# Design review: a minibinder for a cyclophilin-like domain

A loop tryptophan is the most distinctive residue of this site, which also offers a tyrosine, a phenylalanine and several acidic side chains. The target is a cyclophilin-like domain-containing protein from Enterobacterales, and the binder is a helical protein of 94 residues. All structures and effects described here are computed predictions, with nothing measured.

Target sequence: MKLKITINDNVLTATLNGSQASREFAGLLPLTLQLSDYAGEEKIGDLPARLSTADSPVGSAASKGDIMVFLPWGNLAIFYQAHGYVDGLIPLGRLDEPDALPLQPSSYPARFELAAAASLGSD

Starting binder sequence: SLEEELEEVRSEYEYLRRKAEEQDLPPEQAEYARELLARAEEELARLERQLARAEASGDPALSDDPEVRSMYERLQRGIDSLAREIEEAAERFQ

A model of the two together, with the target as the first chain:
Amino acid sequence: MKLKITINDNVLTATLNGSQASREFAGLLPLTLQLSDYAGEEKIGDLPARLSTADSPVGSAASKGDIMVFLPWGNLAIFYQAHGYVDGLIPLGRLDEPDALPLQPSSYPARFELAAAASLGSD
Amino acid sequence: SLEEELEEVRSEYEYLRRKAEEQDLPPEQAEYARELLARAEEELARLERQLARAEASGDPALSDDPEVRSMYERLQRGIDSLAREIEEAAERFQ
Repeated sequence: MKLKITINDNVLTATLNGSQASREFAGLLPLTLQLSDYAGEEKIGDLPARLSTADSPVGSAASKGDIMVFLPWGNLAIFYQAHGYVDGLIPLGRLDEPDALPLQPSSYPARFELAAAASLGSD
Repeated sequence: SLEEELEEVRSEYEYLRRKAEEQDLPPEQAEYARELLARAEEELARLERQLARAEASGDPALSDDPEVRSMYERLQRGIDSLAREIEEAAERFQ
């Protein structure tokens, strides 16, 4: 399942992993989040709903480009640095091109939407 | 103990908040500091309330809860990052 992420003039794509949490995240779309830098490692934005993680690991490490949710804070996280194992950090998918993520210190709006079935319909 | 650890983070937060007000940070770094300080206060207060609730109910296991420890560690990482930003700005303007 593919996402389109629009940040100002930049359009990025991402691929969800198909877990229950990732499907529920997709069900919230379209969604605009204000993404803020956290600790020089990730961009975060608060989700409007809790995701079910029954079929997910208890926690995970993160790699550059990973799209995760941190359950205790209820935030979406997009990593641009690797990070070690964290309980409650749940993978949802990853950016197709991690280096395309804007890394400015100031926050920015990011619009998340499912890739249209028609735009993928050449399958 | 979690109580002692949270008191230390609270003290570090208060120190950094004051330092950020004293420094003439560049605009983007000032925005980062404001946003991180606001998040840190919110999450620190949340943990402090959870600790107070656990103490009132006699629940001894809060400090062993992996998610609580993860919240604390992420909070500390954010605090450490802000400390580095303020120190770098101070050195640049010395």

The binder initially meets the target with helices 2 and 3. Each variant is made from, and compared with, the baseline, meaning the best design so far.

1. Leu36His seems to leave predicted affinity intact. Leu36, in helix 2, only grazes target Ala39. Histidine rests against target Tyr38 and hydrogen-bonds to the Ala39 backbone, but binder Tyr32 loses its own bond to that backbone. The exchange may simply cancel out, and the baseline stands.

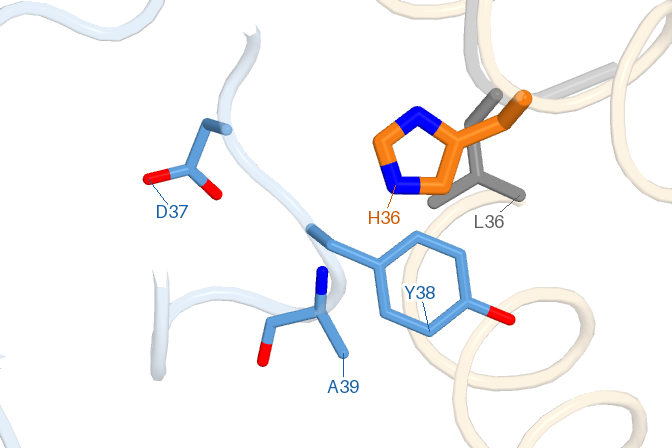
Leu36His near target Asp37, Tyr38 and Ala39, with the old side chain gray, the new one orange and target residues blue. Only one of the repeated predictions is pictured each time, with dashes for its possible hydrogen bonds; the text counts only contacts that most of the models share.

2. Consider Glu43Tyr, Arg77Leu and Gly78Ser, which together worsen predicted binding. In the baseline, Glu43 in helix 2 touches target Trp73, while in helix 3 Arg77 forms salt bridges with target Glu41 and Glu42 and Gly78 skims Tyr38 and Ala39. The variant has no reliable placement. Leucine cannot form those salt bridges, although any of the mutations could contribute.

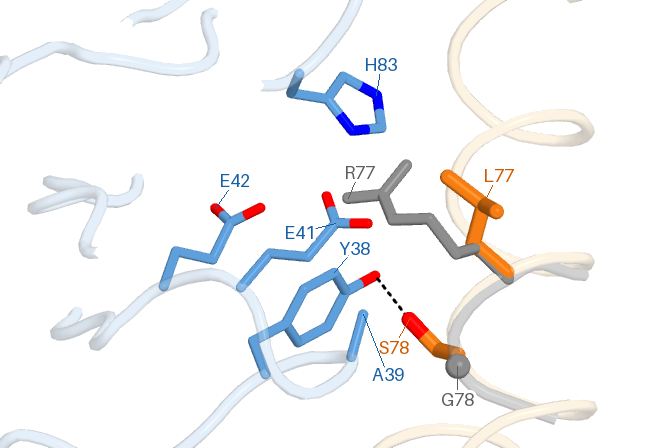
Arg77Leu and Gly78Ser with target Tyr38, Ala39, Glu41, Glu42 and His83.

3. After Arg77Gln alone, predicted affinity is far lower. Besides its salt bridges, the arginine lies against target Ala39 and hydrogen-bonds to His83. With glutamine, the binder again cannot be placed with confidence. Glutamine is polar but shorter and neutral, which suggests that the target's glutamate pair needs a positive charge within reach.

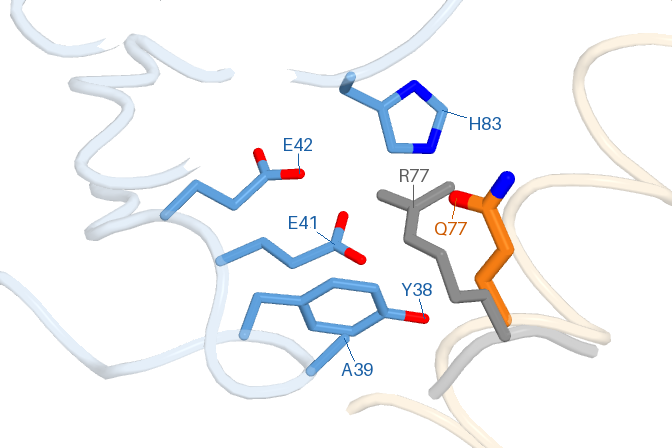
Arg77Gln laid onto the earlier design's pose, with target Glu41, Glu42 and His83.

4. For Tyr32Phe, Gln50Ala and Ile86Leu, the computed call is worse. Phenylalanine at 32 still touches target Asp37 but lacks the hydroxyl to bond with the Ala39 backbone. Binder positions 50 and 86 make no lasting target contact before or after, and binder Arg39 newly touches target Tyr38. The missing hydrogen bond is a plausible cause, though it is not isolated.

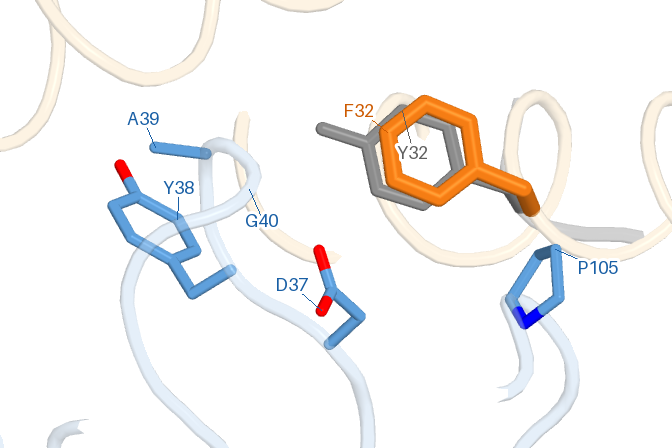
Tyr32Phe beside target Asp37, Tyr38 and Ala39.

5. Arg39Tyr with Leu75Trp greatly weakens predicted affinity. In the baseline, Arg39 in helix 2 pairs with target Asp46 and leans on Trp73, while Leu75 in helix 3 brushes Tyr38 and Trp73. No dependable complex emerges for the variant. Lost charge pairing, added bulk or both could be responsible.

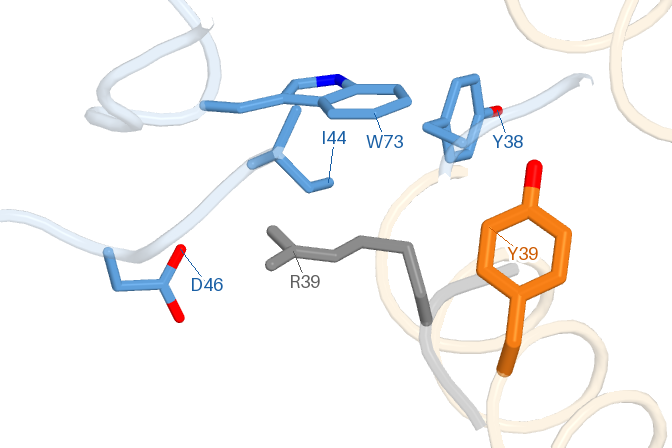
Arg39Tyr laid onto the earlier design's pose, with target Tyr38, Asp46 and Trp73.

6. The modelled interaction of the Glu67Leu variant gains strength over the baseline. This helix 3 position keeps its contact with target Pro72 and now also reaches Asp87. Leucine probably suits the nonpolar proline ring better, and it removes a negative charge near the aspartate. Leu67 is carried forward.

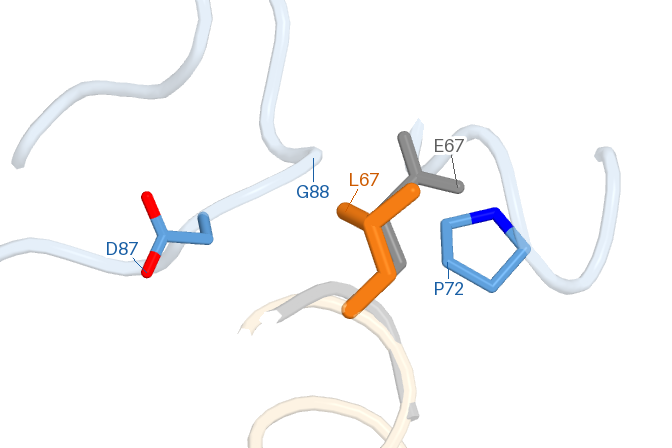
Glu67Leu with target Pro72, Asp87 and Gly88.

7. Ser11Ala, Arg53Phe and Arg74Asn together seem to enhance predicted affinity. Position 11, in helix 1, stays off the interface. Phe53, in helix 2, meets target Trp73, where the arginine had no lasting contact. In helix 3, Asn74 gives up the salt bridge to target Glu42 but keeps the backbone bond to Tyr38 and the contacts with Tyr38, Phe70 and Trp73. It also adds hydrogen bonds to Tyr38 and Trp73.

The binder shifts as well: its Glu43 and Leu47 reach target Tyr38 and its Gln50 reaches Trp73, while Glu28, Glu31 and Tyr32 lose contacts. A closer fit around the target's aromatic rings may explain the gain, but no single mutation can be credited. All three enter the baseline.

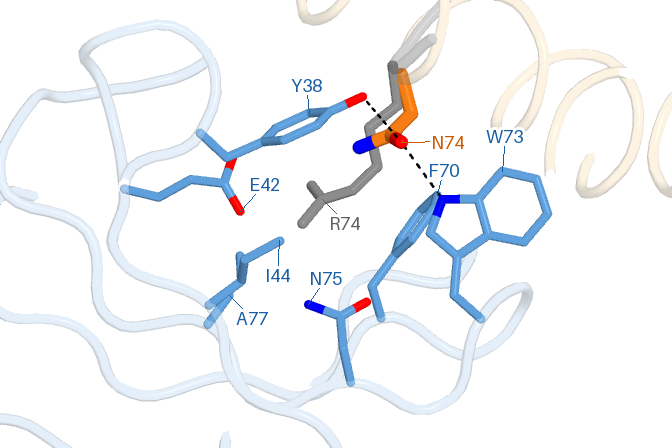
Arg74Asn among target Tyr38, Glu42, Phe70 and Trp73.

8. Consider Glu3Arg with Glu43Gln, a pair that improves predicted binding. Position 3, in helix 1, has no lasting target contact. Glu43 lay against target Tyr38, whereas Gln43 hydrogen-bonds to the Asp37 backbone. An amide can donate a hydrogen bond where a carboxylate cannot, and both mutations make the binder less negative toward an acidic site. Either effect could help, and both mutations are kept.

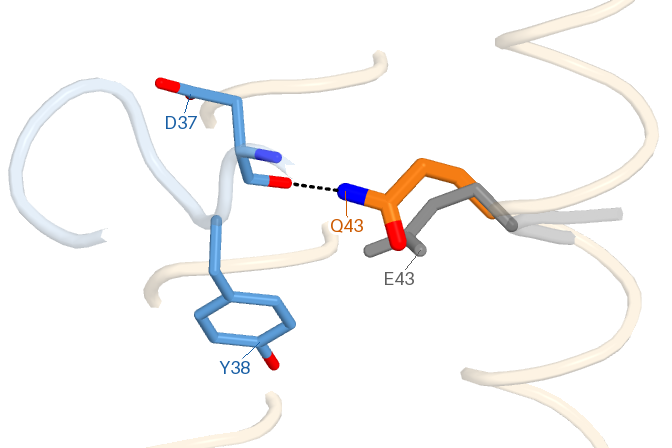
Glu43Gln beside target Asp37 and Tyr38.

9. After Ala54Phe and Pro66Glu, predicted affinity is lower. Ala54, in helix 2, grazed target Trp73, but phenylalanine finds no stable contact. Glu66, in helix 3, touches target Asp87 as proline did, putting like charges together. That repulsion or the lost proline may outweigh the new contacts of binder Arg39 with target Ser106 and binder Leu67 with Asp87, though Phe54 could share the blame.

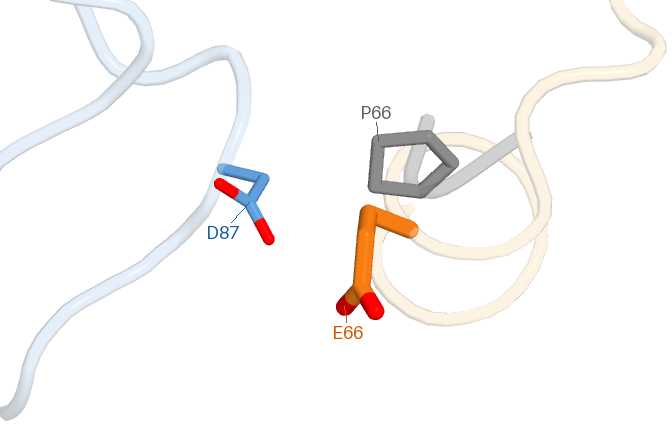
Pro66Glu next to target Asp87.

10. For Arg77Gln on the present baseline, the computed call is worse. Glutamine stays against target Ala39, but a hydrogen bond to Glu41 replaces the salt bridges to Glu41 and Glu42, and the His83 contact disappears. Binder Asn74 also stops resting on target Trp73. As in variant 3, a neutral amide appears a poor substitute for the charge.

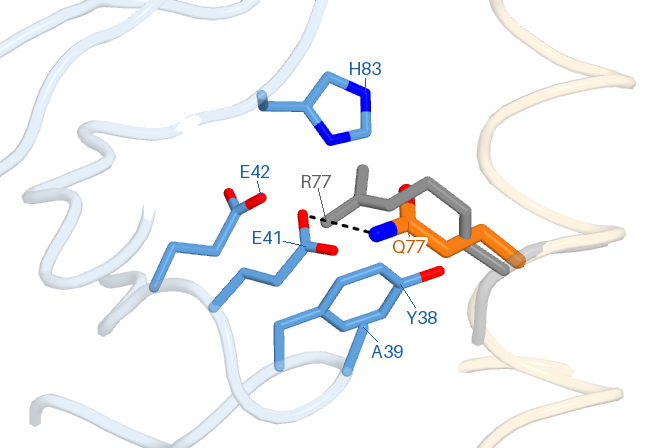
Arg77Gln with target Ala39, Glu41, Glu42 and His83.

11. Leu67Met leaves predicted affinity as it is. Methionine retains the contact with target Pro72 and extends to Asp87 and Gly88. Either flexible nonpolar side chain seems adequate here, and the extra reach brings no evident benefit. Leu67 stays.

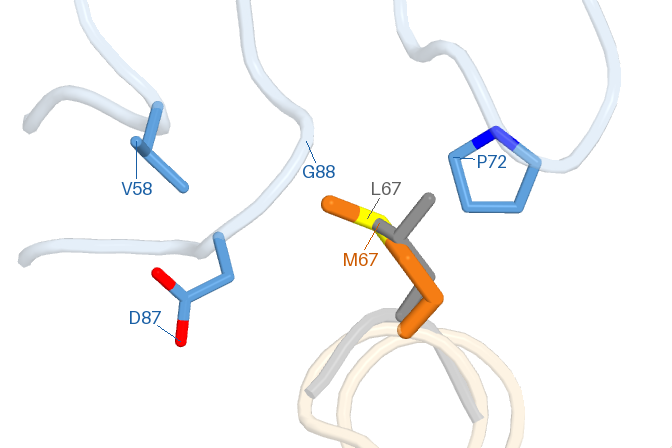
Leu67Met with target Pro72, Asp87 and Gly88.

12. The modelled interaction of the Phe53Tyr and Ser81Thr variant keeps about the strength of the baseline. Tyr53 still lies against target Trp73, and Thr81, in helix 3, against Ala39. Binder Leu67 gains contact with target Asp87, while Gln43 loses its bond to the Asp37 backbone. Both mutations preserve side-chain character, which probably explains the tolerance, and neither is adopted.

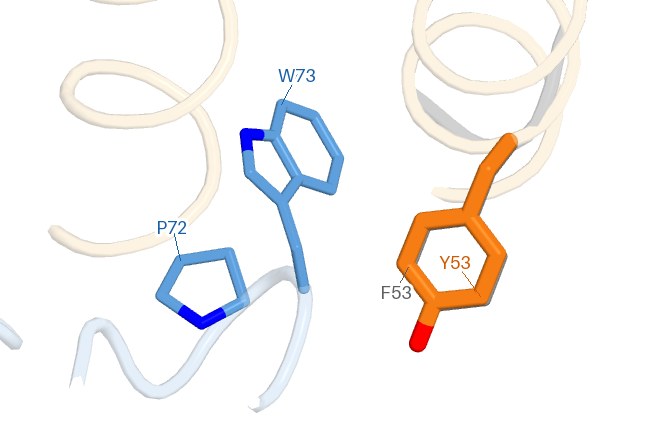
Phe53Tyr near target Pro72 and Trp73.

13. Met71Leu with Leu75Ala seems to diminish predicted affinity. In helix 3, Leu71 touches target Pro72 and Trp73 as methionine did. Ala75, however, loses leucine's contact with Trp73 and only skims Tyr38. Binder Asn74 also loses its hydrogen bond and packing with Trp73, although Arg49 now reaches that ring and Arg77 reaches Tyr38. Poorer support of the tryptophan is a likely explanation, with the two mutations unresolved.

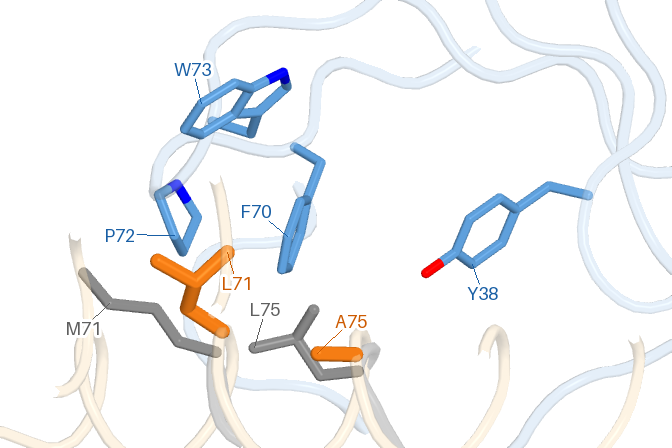
Met71Leu and Leu75Ala with target Tyr38, Phe70, Pro72 and Trp73.

14. Consider Gln43Val with Arg77His, which greatly worsens predicted binding. Valine cannot make glutamine's hydrogen bond and hardly reaches target Asp37. Histidine, short and mostly neutral, touches target Ala39 and hydrogen-bonds to Glu41 but forms neither salt bridge. Binder Leu67 also leaves target Pro72, and Asn74 no longer rests on Trp73. Weakening polar contacts on both helices at once may account for the size of the loss.

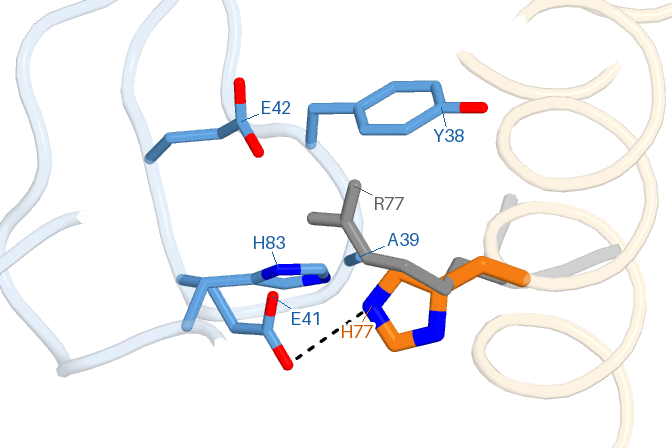
Arg77His with target Ala39, Glu41, Glu42 and His83.

15. After Ser81Gly, predicted affinity is about the same. The contact with target Ala39 vanishes, while binder Arg39 picks up target Ser106 and Gln43 picks up Tyr38. Together with the threonine in variant 12, this suggests that position 81 contributes little. Ser81 remains.

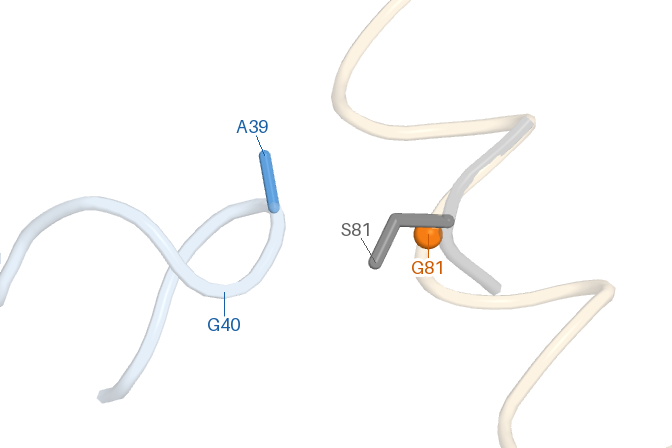
Ser81Gly near target Ala39 and Gly40.

16. For Arg39Gln with Leu75Trp, the computed call is far worse. Gln39 keeps the contact that arginine now makes with target Pro105. Trp75, despite its size, only brushes target Tyr38 and Trp73, and binder Asn74 loses hydrogen bonds to both. Binder Glu85 also comes close to the like-charged target Asp37, and Leu67 and Arg77 gain contacts without rescuing the result. The large ring may disturb its neighbor at 74, but this variant and variant 5 both remove Arg39 too.

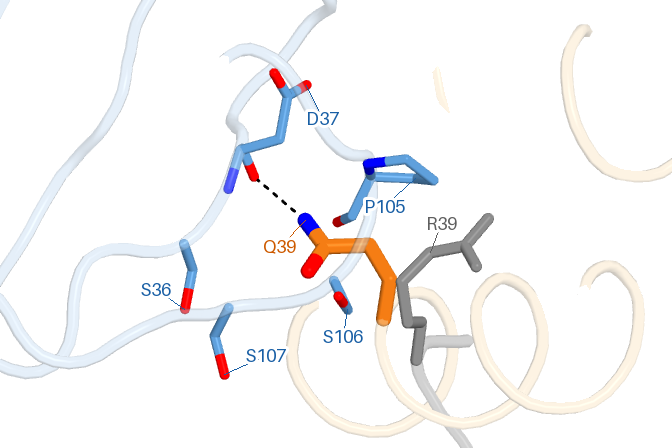
Arg39Gln near target Asp37, Pro105 and Ser106.

17. Arg46Ser, Leu67Phe and Leu75Ala together sharply weaken predicted affinity. In the baseline, Arg46 in helix 2 lies against target Ile44, Leu67 against Pro72 and Leu75 against Trp73. The variant's position on the target is too uncertain to read contacts from. Shortening two contacting side chains could be enough, so phenylalanine at 67 cannot be judged separately.

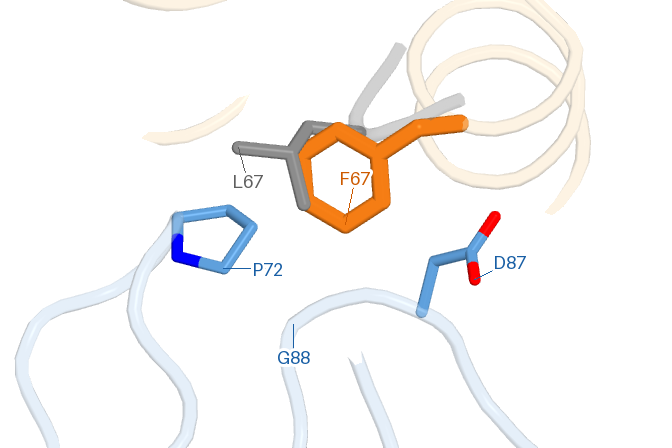
Leu67Phe with target Pro72, Asp87 and Gly88.

18. The modelled interaction of the Gln43Leu, Arg46His and Gly78Ala variant loses strength against the baseline. Leu43 trades the bond to the target Asp37 backbone for contact with Tyr38, which Ala78 also meets. His46 only grazes target Ile44, where arginine sat firmly. Binder Asn74 loses its hydrogen bond to target Trp73 as Gln50 gains one, and Leu67 and Met71 add contacts. The new packing apparently does not repay the losses, whose shares are unknown.

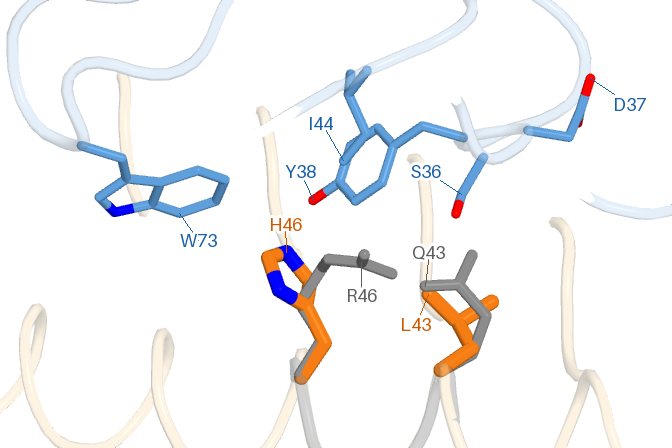
Arg46His and Gln43Leu with target Asp37, Tyr38, Ile44 and Trp73.

19. Leu75Phe seems to diminish predicted affinity greatly. Phenylalanine loses the contact with target Trp73 and scarcely reaches Tyr38, and the binder shifts. Its Tyr32 regains the bond to the target Ala39 backbone, Arg39 leaves Pro105 for Asp46, Gln43 leaves Asp37 for Trp73, and Arg46 lets go of Ile44. These contacts resemble the starting arrangement. As a lone mutation, it suggests that an aromatic ring fits poorly at 75, consistent with both tryptophan variants.

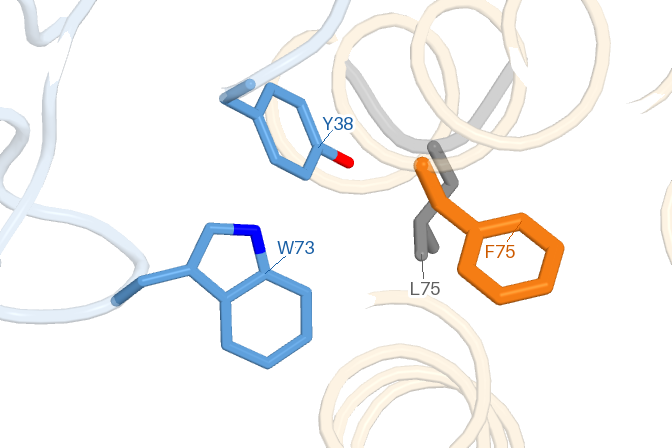
Leu75Phe beside target Tyr38 and Trp73.

The best design overall is variant 8, carrying Glu3Arg, Ser11Ala, Glu43Gln, Arg53Phe, Glu67Leu and Arg74Asn. It is predicted to bind far better than the starting design, with a confidently modelled interface.

Final binder sequence: SLREELEEVRAEYEYLRRKAEEQDLPPEQAEYARELLARAEEQLARLERQLAFAEASGDPALSDDPLVRSMYENLQRGIDSLAREIEEAAERFQ

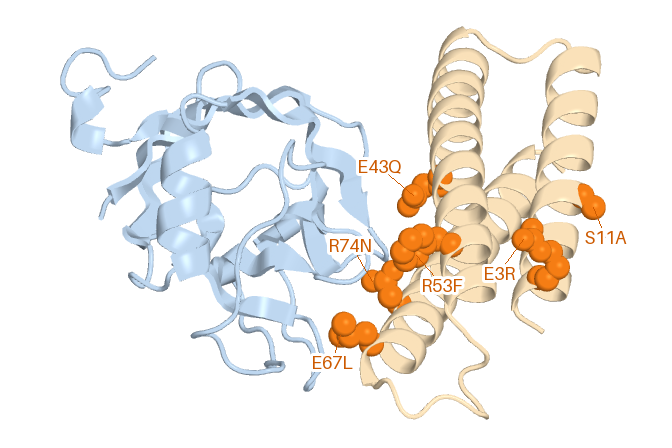
The final complex, with the target pale blue, the binder pale orange and side chains that differ from the start as orange spheres.

The predictions favor a binder that surrounds target Trp73, using Gln50, Met71, Leu75 and an aromatic residue at 53, where phenylalanine and tyrosine appear comparable. Binder Asn74 hydrogen-bonds to that tryptophan and to target Tyr38, which Leu47 also covers, although asparagine's benefit is never tested alone. The best-supported preferences are arginine at 77 for target Glu41 and Glu42, leucine or methionine at 67 for Pro72, and leucine at 75. The favored design also has Gln43 at the target Asp37 backbone, Arg46 against Ile44 and Ser70 at the Asp87 backbone, while position 81 accepts several small residues.

The predictions argue against neutral replacements at 77, aromatic bulk at 75 and glutamate at 67. With less certainty, because other mutations accompany them, they also disfavor alanine at 75, glutamate at 66, nonpolar residues at 43 and shorter side chains at 46.